# Mutating a minibinder against ParB

The surface this binder covers is a patch of helices and loops on the chromosome partitioning protein ParB from Prevotella intermedia, where aromatic and aliphatic side chains lie among polar and charged ones. The binder, a helical protein of 93 residues, meets it with helices 1 and 3. None of these designs has been made or assayed, so every structure and binding effect is a prediction.

Target sequence: MRKNNSIKKQEQGINQRDYIPNLSQTNSYLRGGKIWKAETLWKFAKKKQYPVKDLPLWSINIQDLPWRVGTLREFISECAAVHDSDLQYPIVLDDYGNVADGLHRIAKAFLLKKKSIKAIRLLEMPKEDDFVK

Starting binder: SDEEDEEEREFFFKHMLREIDLFKNMAEILLPGASAESIKKQLRKLRDEVKKLKKKSSSSDDVDPRIDRLLRKFKRIIKEFFRELRKLREASN

All mutations are in the binder. Each mutant is built from and compared with the reference, the best design so far.

## L85H

What does histidine do in place of L85 on helix 3?

Prediction: The mutant scores above the starting design and becomes the reference. Leucine only grazes target I62, whereas histidine rests against it and hydrogen-bonds to the backbone of target I60 and I62. A polar ring probably suits this loop because it can pair with exposed backbone groups.

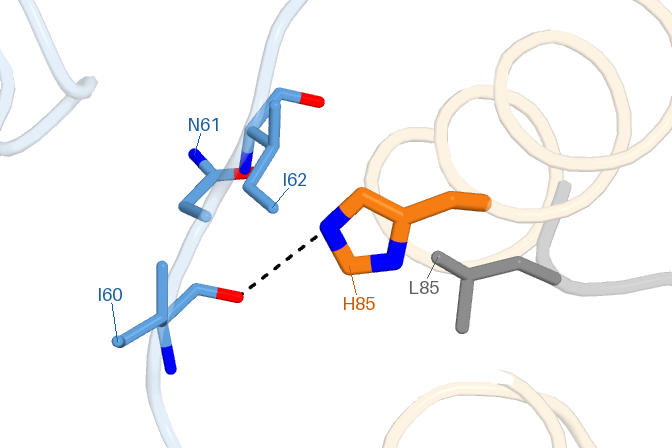
L85H beside target I60, N61 and I62, with the old side chain gray, the new one orange and target residues blue. Here and below, any dashes link polar atoms that lie close in one sampled model; only those that persist from model to model count as bonds in the text.

## R18V/L30R

How does helix 1 fare with valine at 18 and arginine at 30?

Prediction: The pair is computed to be unfavorable. Valine keeps arginine's contact with target L111. R30 gives up leucine's packing against target W58 and F110 for a hydrogen bond to the W58 backbone, possibly a poor trade, though either mutation could be responsible.

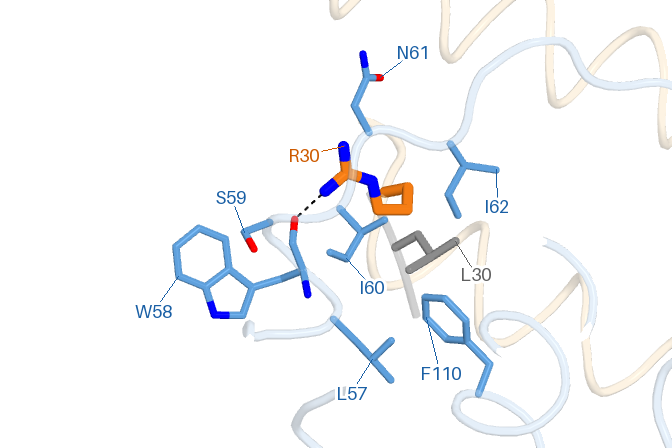
L30R with target W58, I62 and F110.

## R18K/L30I

Do more conservative substitutions at these positions help?

Prediction: This mutant is predicted to bind worse. K18 only brushes target L111, and I30 keeps target F110 but loses W58. Both contacts thin out, so neither mutation can be singled out.

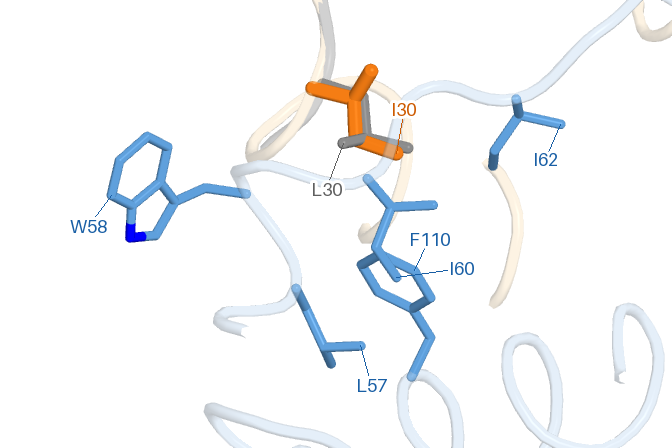
L30I with target W58, I62 and F110.

## F12Y/L30M

What follows from tyrosine at 12 and methionine at 30?

Prediction: The mutant scores far below the reference and cannot be placed reliably on the target. Binder F12 normally lies against target L72 and F75, and L30 against target W58 and F110. A hydroxyl among nonpolar groups or a more flexible chain might be costly, but there are no new contacts to judge by.

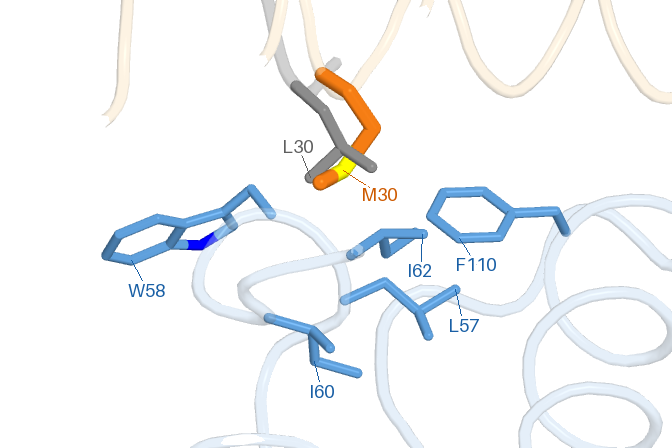
L30M near target W58, I62 and F110.

## N25Y

Does an aromatic ring at 25 on helix 1 make a difference?

Prediction: The mutant scores level with the reference, which stays. Tyrosine leans on target F110 and K113, which asparagine hardly reaches, yet the added contact brings no evident gain.

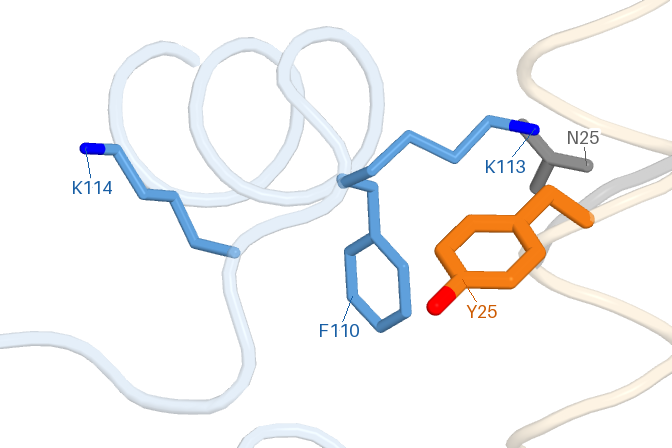
N25Y beside target F110, K113 and K114.

## R9Y/N25G

What about glycine at 25, together with tyrosine at 9?

Prediction: The combination is computed to be unfavorable. Position 9 has no persistent target contact before or after, and glycine loses only faint contacts with target F110 and K113. The contacts explain little; glycine may destabilize helix 1.

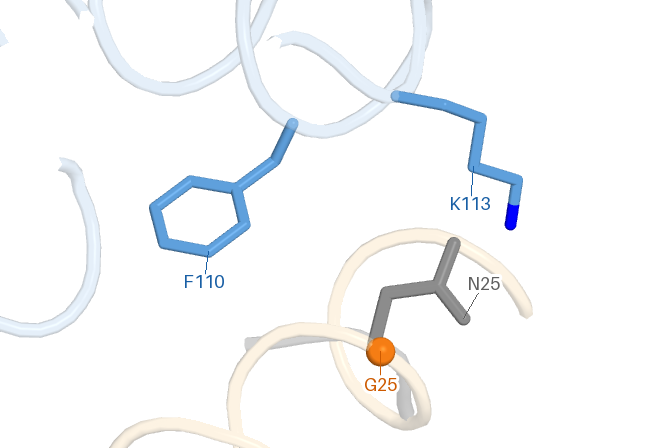
N25G beside target F110 and K113.

## F11I/L71S

How do isoleucine on helix 1 and serine on helix 3 perform together?

Prediction: Much worse binding is predicted, with no dependable binding geometry. In the reference, binder F11 covers target F75, I76 and C79, while binder L71 meets target G70, T71, L72 and F75. Shrinking both plausibly strips nonpolar cover from the same target helix.

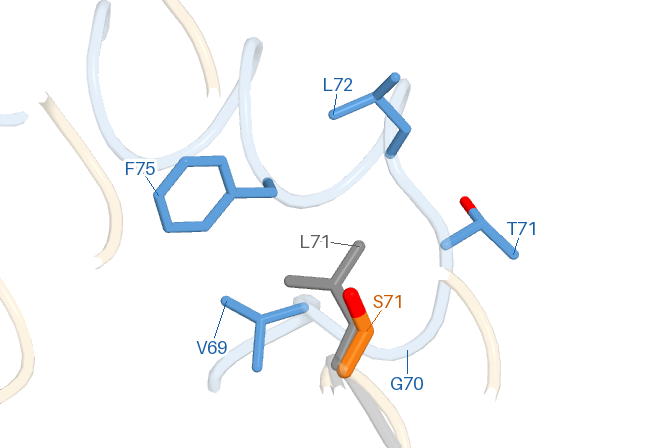
L71S, laid onto the earlier design's pose, with target V69, G70, T71, L72 and F75.

## L22F

What happens when L22, midway along helix 1, becomes phenylalanine?

Prediction: This single mutation is computed to be strongly unfavorable. The ring touches the same target residues as leucine: W67, A107, F110 and L111. With the partners unchanged, the cause is uncertain, but the ring may be too bulky or rigid for this site.

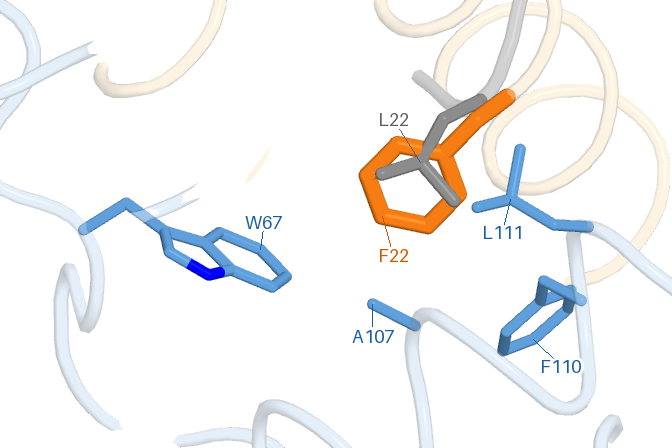
L22F among target W67, A107, F110 and L111.

## L30R

What does arginine at 30 do on its own?

Prediction: The mutant scores far below the reference, and its placement is uncertain. A charged group probably cannot stand in for leucine against the rings of target W58 and F110. Why the penalty is milder alongside R18V is unclear.

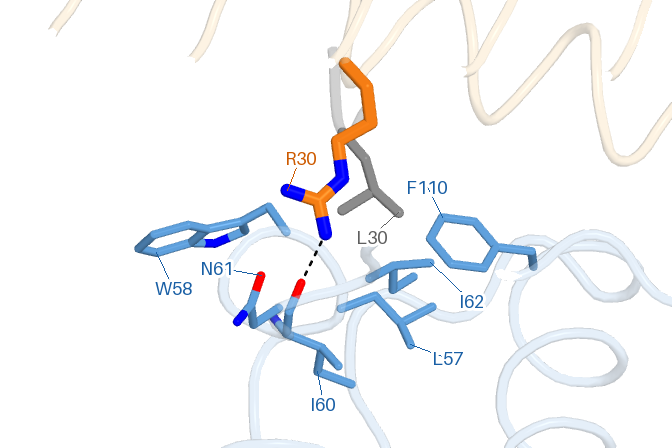
L30R near target W58, I62 and F110.

## L71I/F82R

How does helix 3 respond to isoleucine at 71 and arginine at 82?

Prediction: The mutant is predicted to bind much worse. I71 retains target L72 but loses G70, T71 and F75. R82 swaps phenylalanine's contact with target I62 for backbone hydrogen bonds involving target Q63 and L65, and binder F74 leaves target V69. The new bonds apparently fail to repay the lost packing.

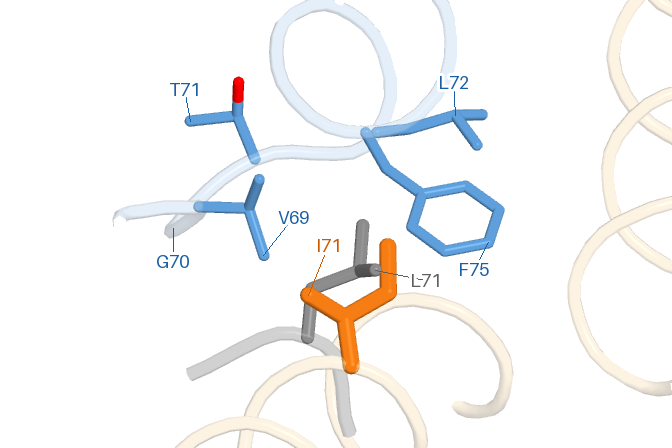
L71I with target V69, G70, T71, L72 and F75.

## H15Y/F23W

What is the effect of larger rings at 15 and 23 on helix 1?

Prediction: Better binding is predicted, and both mutations enter the reference. Histidine touches target F75, while tyrosine extends to I76 and C79 as well, although binder F11 loses that cysteine. W23 meets target W67 as phenylalanine does, and binder F74 gains target F75. Broader aromatic cover is a plausible cause, but neither mutation is tried alone.

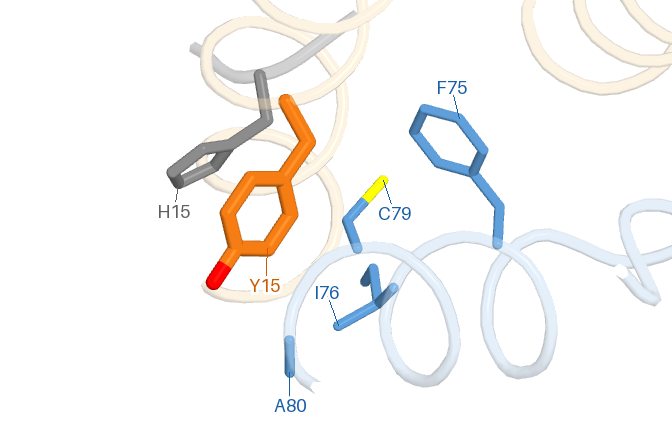
H15Y against target F75, I76, C79 and A80.

## K73A/R86K

Does replacing these basic residues on helix 3 matter?

Prediction: The pair is computed to be roughly neutral and is not adopted. Neither position holds a lasting target contact before or after, which fits the result. Binder L71 loses target T71 at no apparent cost.

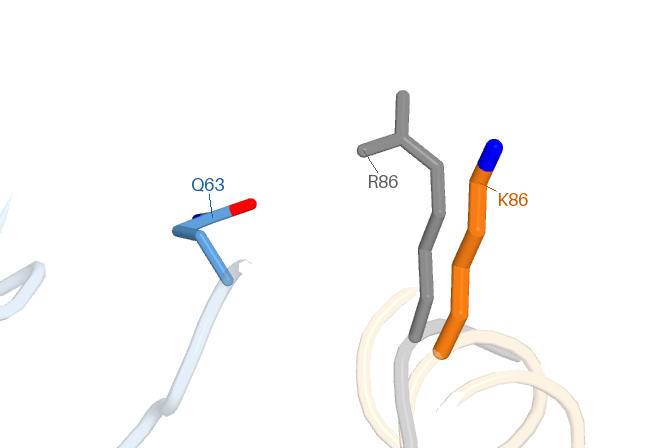
R86K near target Q63.

## F11L/D64R/K73A/R86K

What if that pair is combined with leucine at 11 and arginine at 64?

Prediction: The mutant scores above the reference and replaces it, carrying all four mutations forward. Binder L11 keeps target I76, R64 reaches target L72 where aspartate makes no contact, and K86 skims target Q63. A73 stays clear of the target.

The binder also shifts. Its Y15 gains target A80, M26 gains target W67, and N25 hydrogen-bonds to the target L111 backbone, while H85 loses its bond to the target I62 backbone. Since K73A/R86K alone is neutral, F11L, D64R or both probably drive the gain, perhaps by letting helix 1 settle differently.

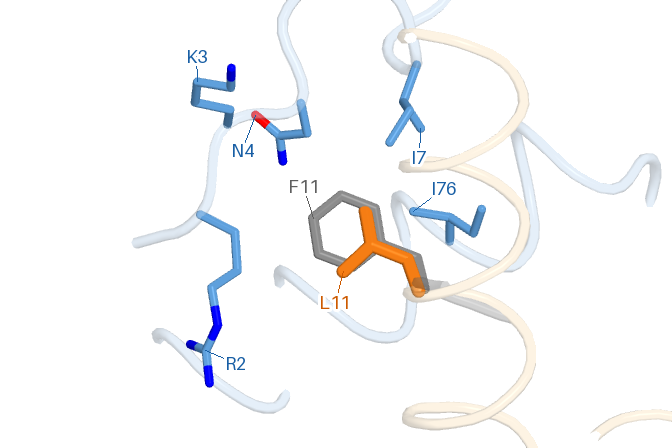
F11L, with the old binder laid onto the new pose, near target R2, K3, N4, I7 and I76.

## E7S/L30I

How does isoleucine at 30 fare now, paired with serine at 7?

Prediction: Binding is predicted to be about the same, so the reference stands. Position 7 stays off the target, and I30 preserves leucine's contacts with target W58, I62 and F110. Unlike in R18K/L30I, it reaches W58, which may explain why it is tolerated here.

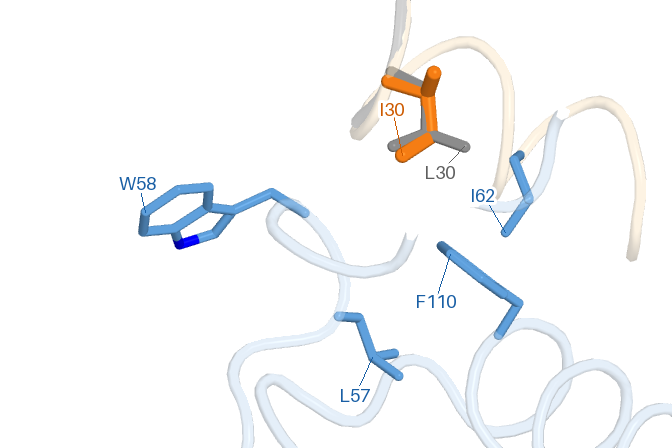
L30I with target L57, W58, I62 and F110.

## L11V/L22F

What comes of a smaller residue at 11 and a larger one at 22?

Prediction: The mutant scores far below the reference and finds no trustworthy position on the target. The original leucines contact target I76 (from 11) and target A107, F110 and L111 (from 22). L22F is strongly unfavorable alone in an earlier reference, so it could account for the drop without any cost from valine.

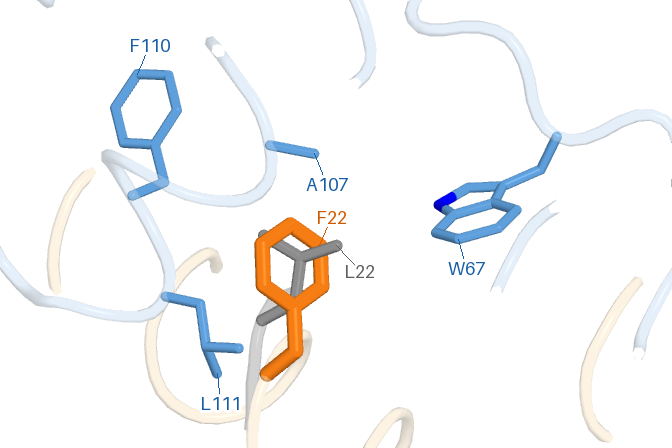
L22F near target W67, A107, F110 and L111.

## E8M/E19R/K24M/F82Y

How does the binder take three mutations on helix 1 and one on helix 3?

Prediction: The set is computed to be highly unfavorable. Binder M8 keeps target L72 and I76 but forfeits glutamate's salt bridge with target R73. R19 keeps target F75 and C79 and bonds to the target E78 backbone. M24 removes a positive charge near target K113. Y82 keeps target I62 but exchanges Q63 and W67 for a bond to the target L65 backbone.

Binder Y15 also loses target F75, and binder R18 and N25 lose their bonds to the backbone of target C79 and L111, respectively. These losses may outweigh the gains, but no single mutation can be blamed.

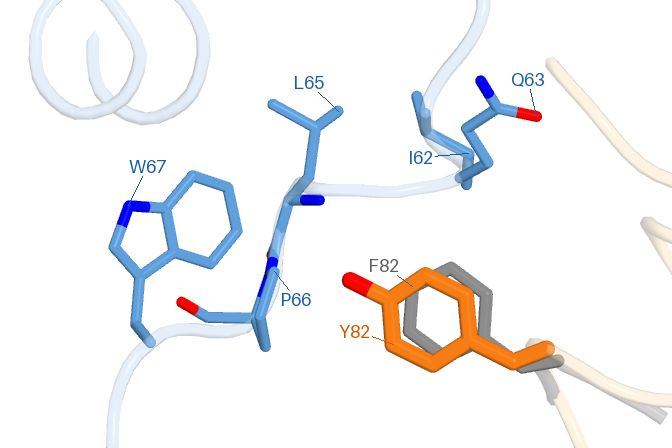
F82Y with target I62, Q63, L65, P66 and W67.

## L30F

What does phenylalanine do at 30?

Prediction: The score is essentially unchanged, and the reference keeps leucine. The ring meets the same target W58, I62 and F110, suggesting room for a larger nonpolar group. Elsewhere, binder H85 gains target I62 and N25 loses its bond to the target L111 backbone.

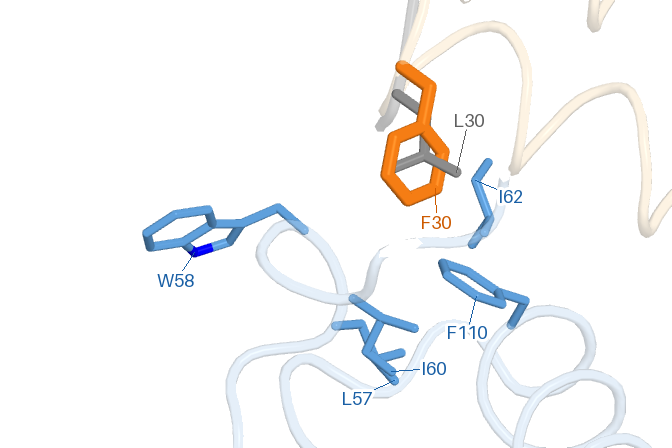
L30F with target W58, I62 and F110.

## The final design

The best design carries F11L/H15Y/F23W/D64R/K73A/L85H/R86K. It is predicted to bind far better than the starting binder, with a confidently modelled interface.

Final binder: SDEEDEEERELFFKYMLREIDLWKNMAEILLPGASAESIKKQLRKLRDEVKKLKKKSSSSDDVRPRIDRLLRAFKRIIKEFFREHKKLREASN

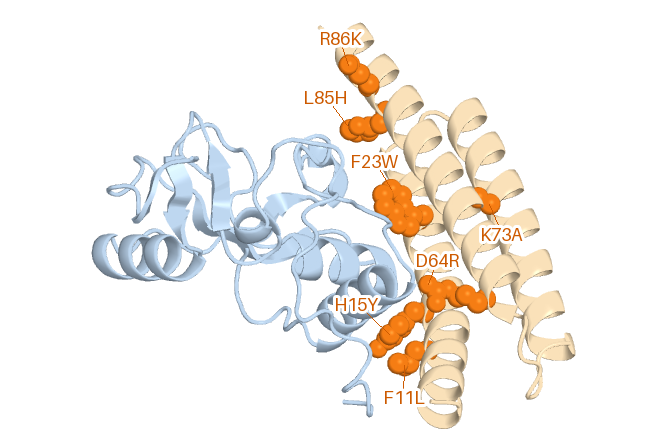
The whole final complex, with the target pale blue, the binder pale orange and side chains that differ from the start as orange spheres.

## What this target wants

The predictions favor continuous nonpolar cover over the target helix bearing L72, F75, I76 and C79. Binder L11, F12, Y15 and L71 supply much of it, with R64 reaching target L72 and E8 pairing with target R73. Evidence for these choices comes from combined mutations.

Around target W58, I62, W67 and F110, the predictions favor leucine at binder position 22, aromatic rings at 23 and 82, and a nonpolar residue at 30, where leucine, isoleucine and phenylalanine score alike in the final background. Histidine is favored over leucine at 85, where it can hydrogen-bond to the target loop, through Q63 in the final model.

The clearest things to avoid are phenylalanine at 22 and arginine at 30, each strongly unfavorable alone. Mutants that replace binder F12, L71 or F82 also score far below their references, though always with other mutations present. Trading nonpolar packing for backbone hydrogen bonds is repeatedly part of an unfavorable prediction.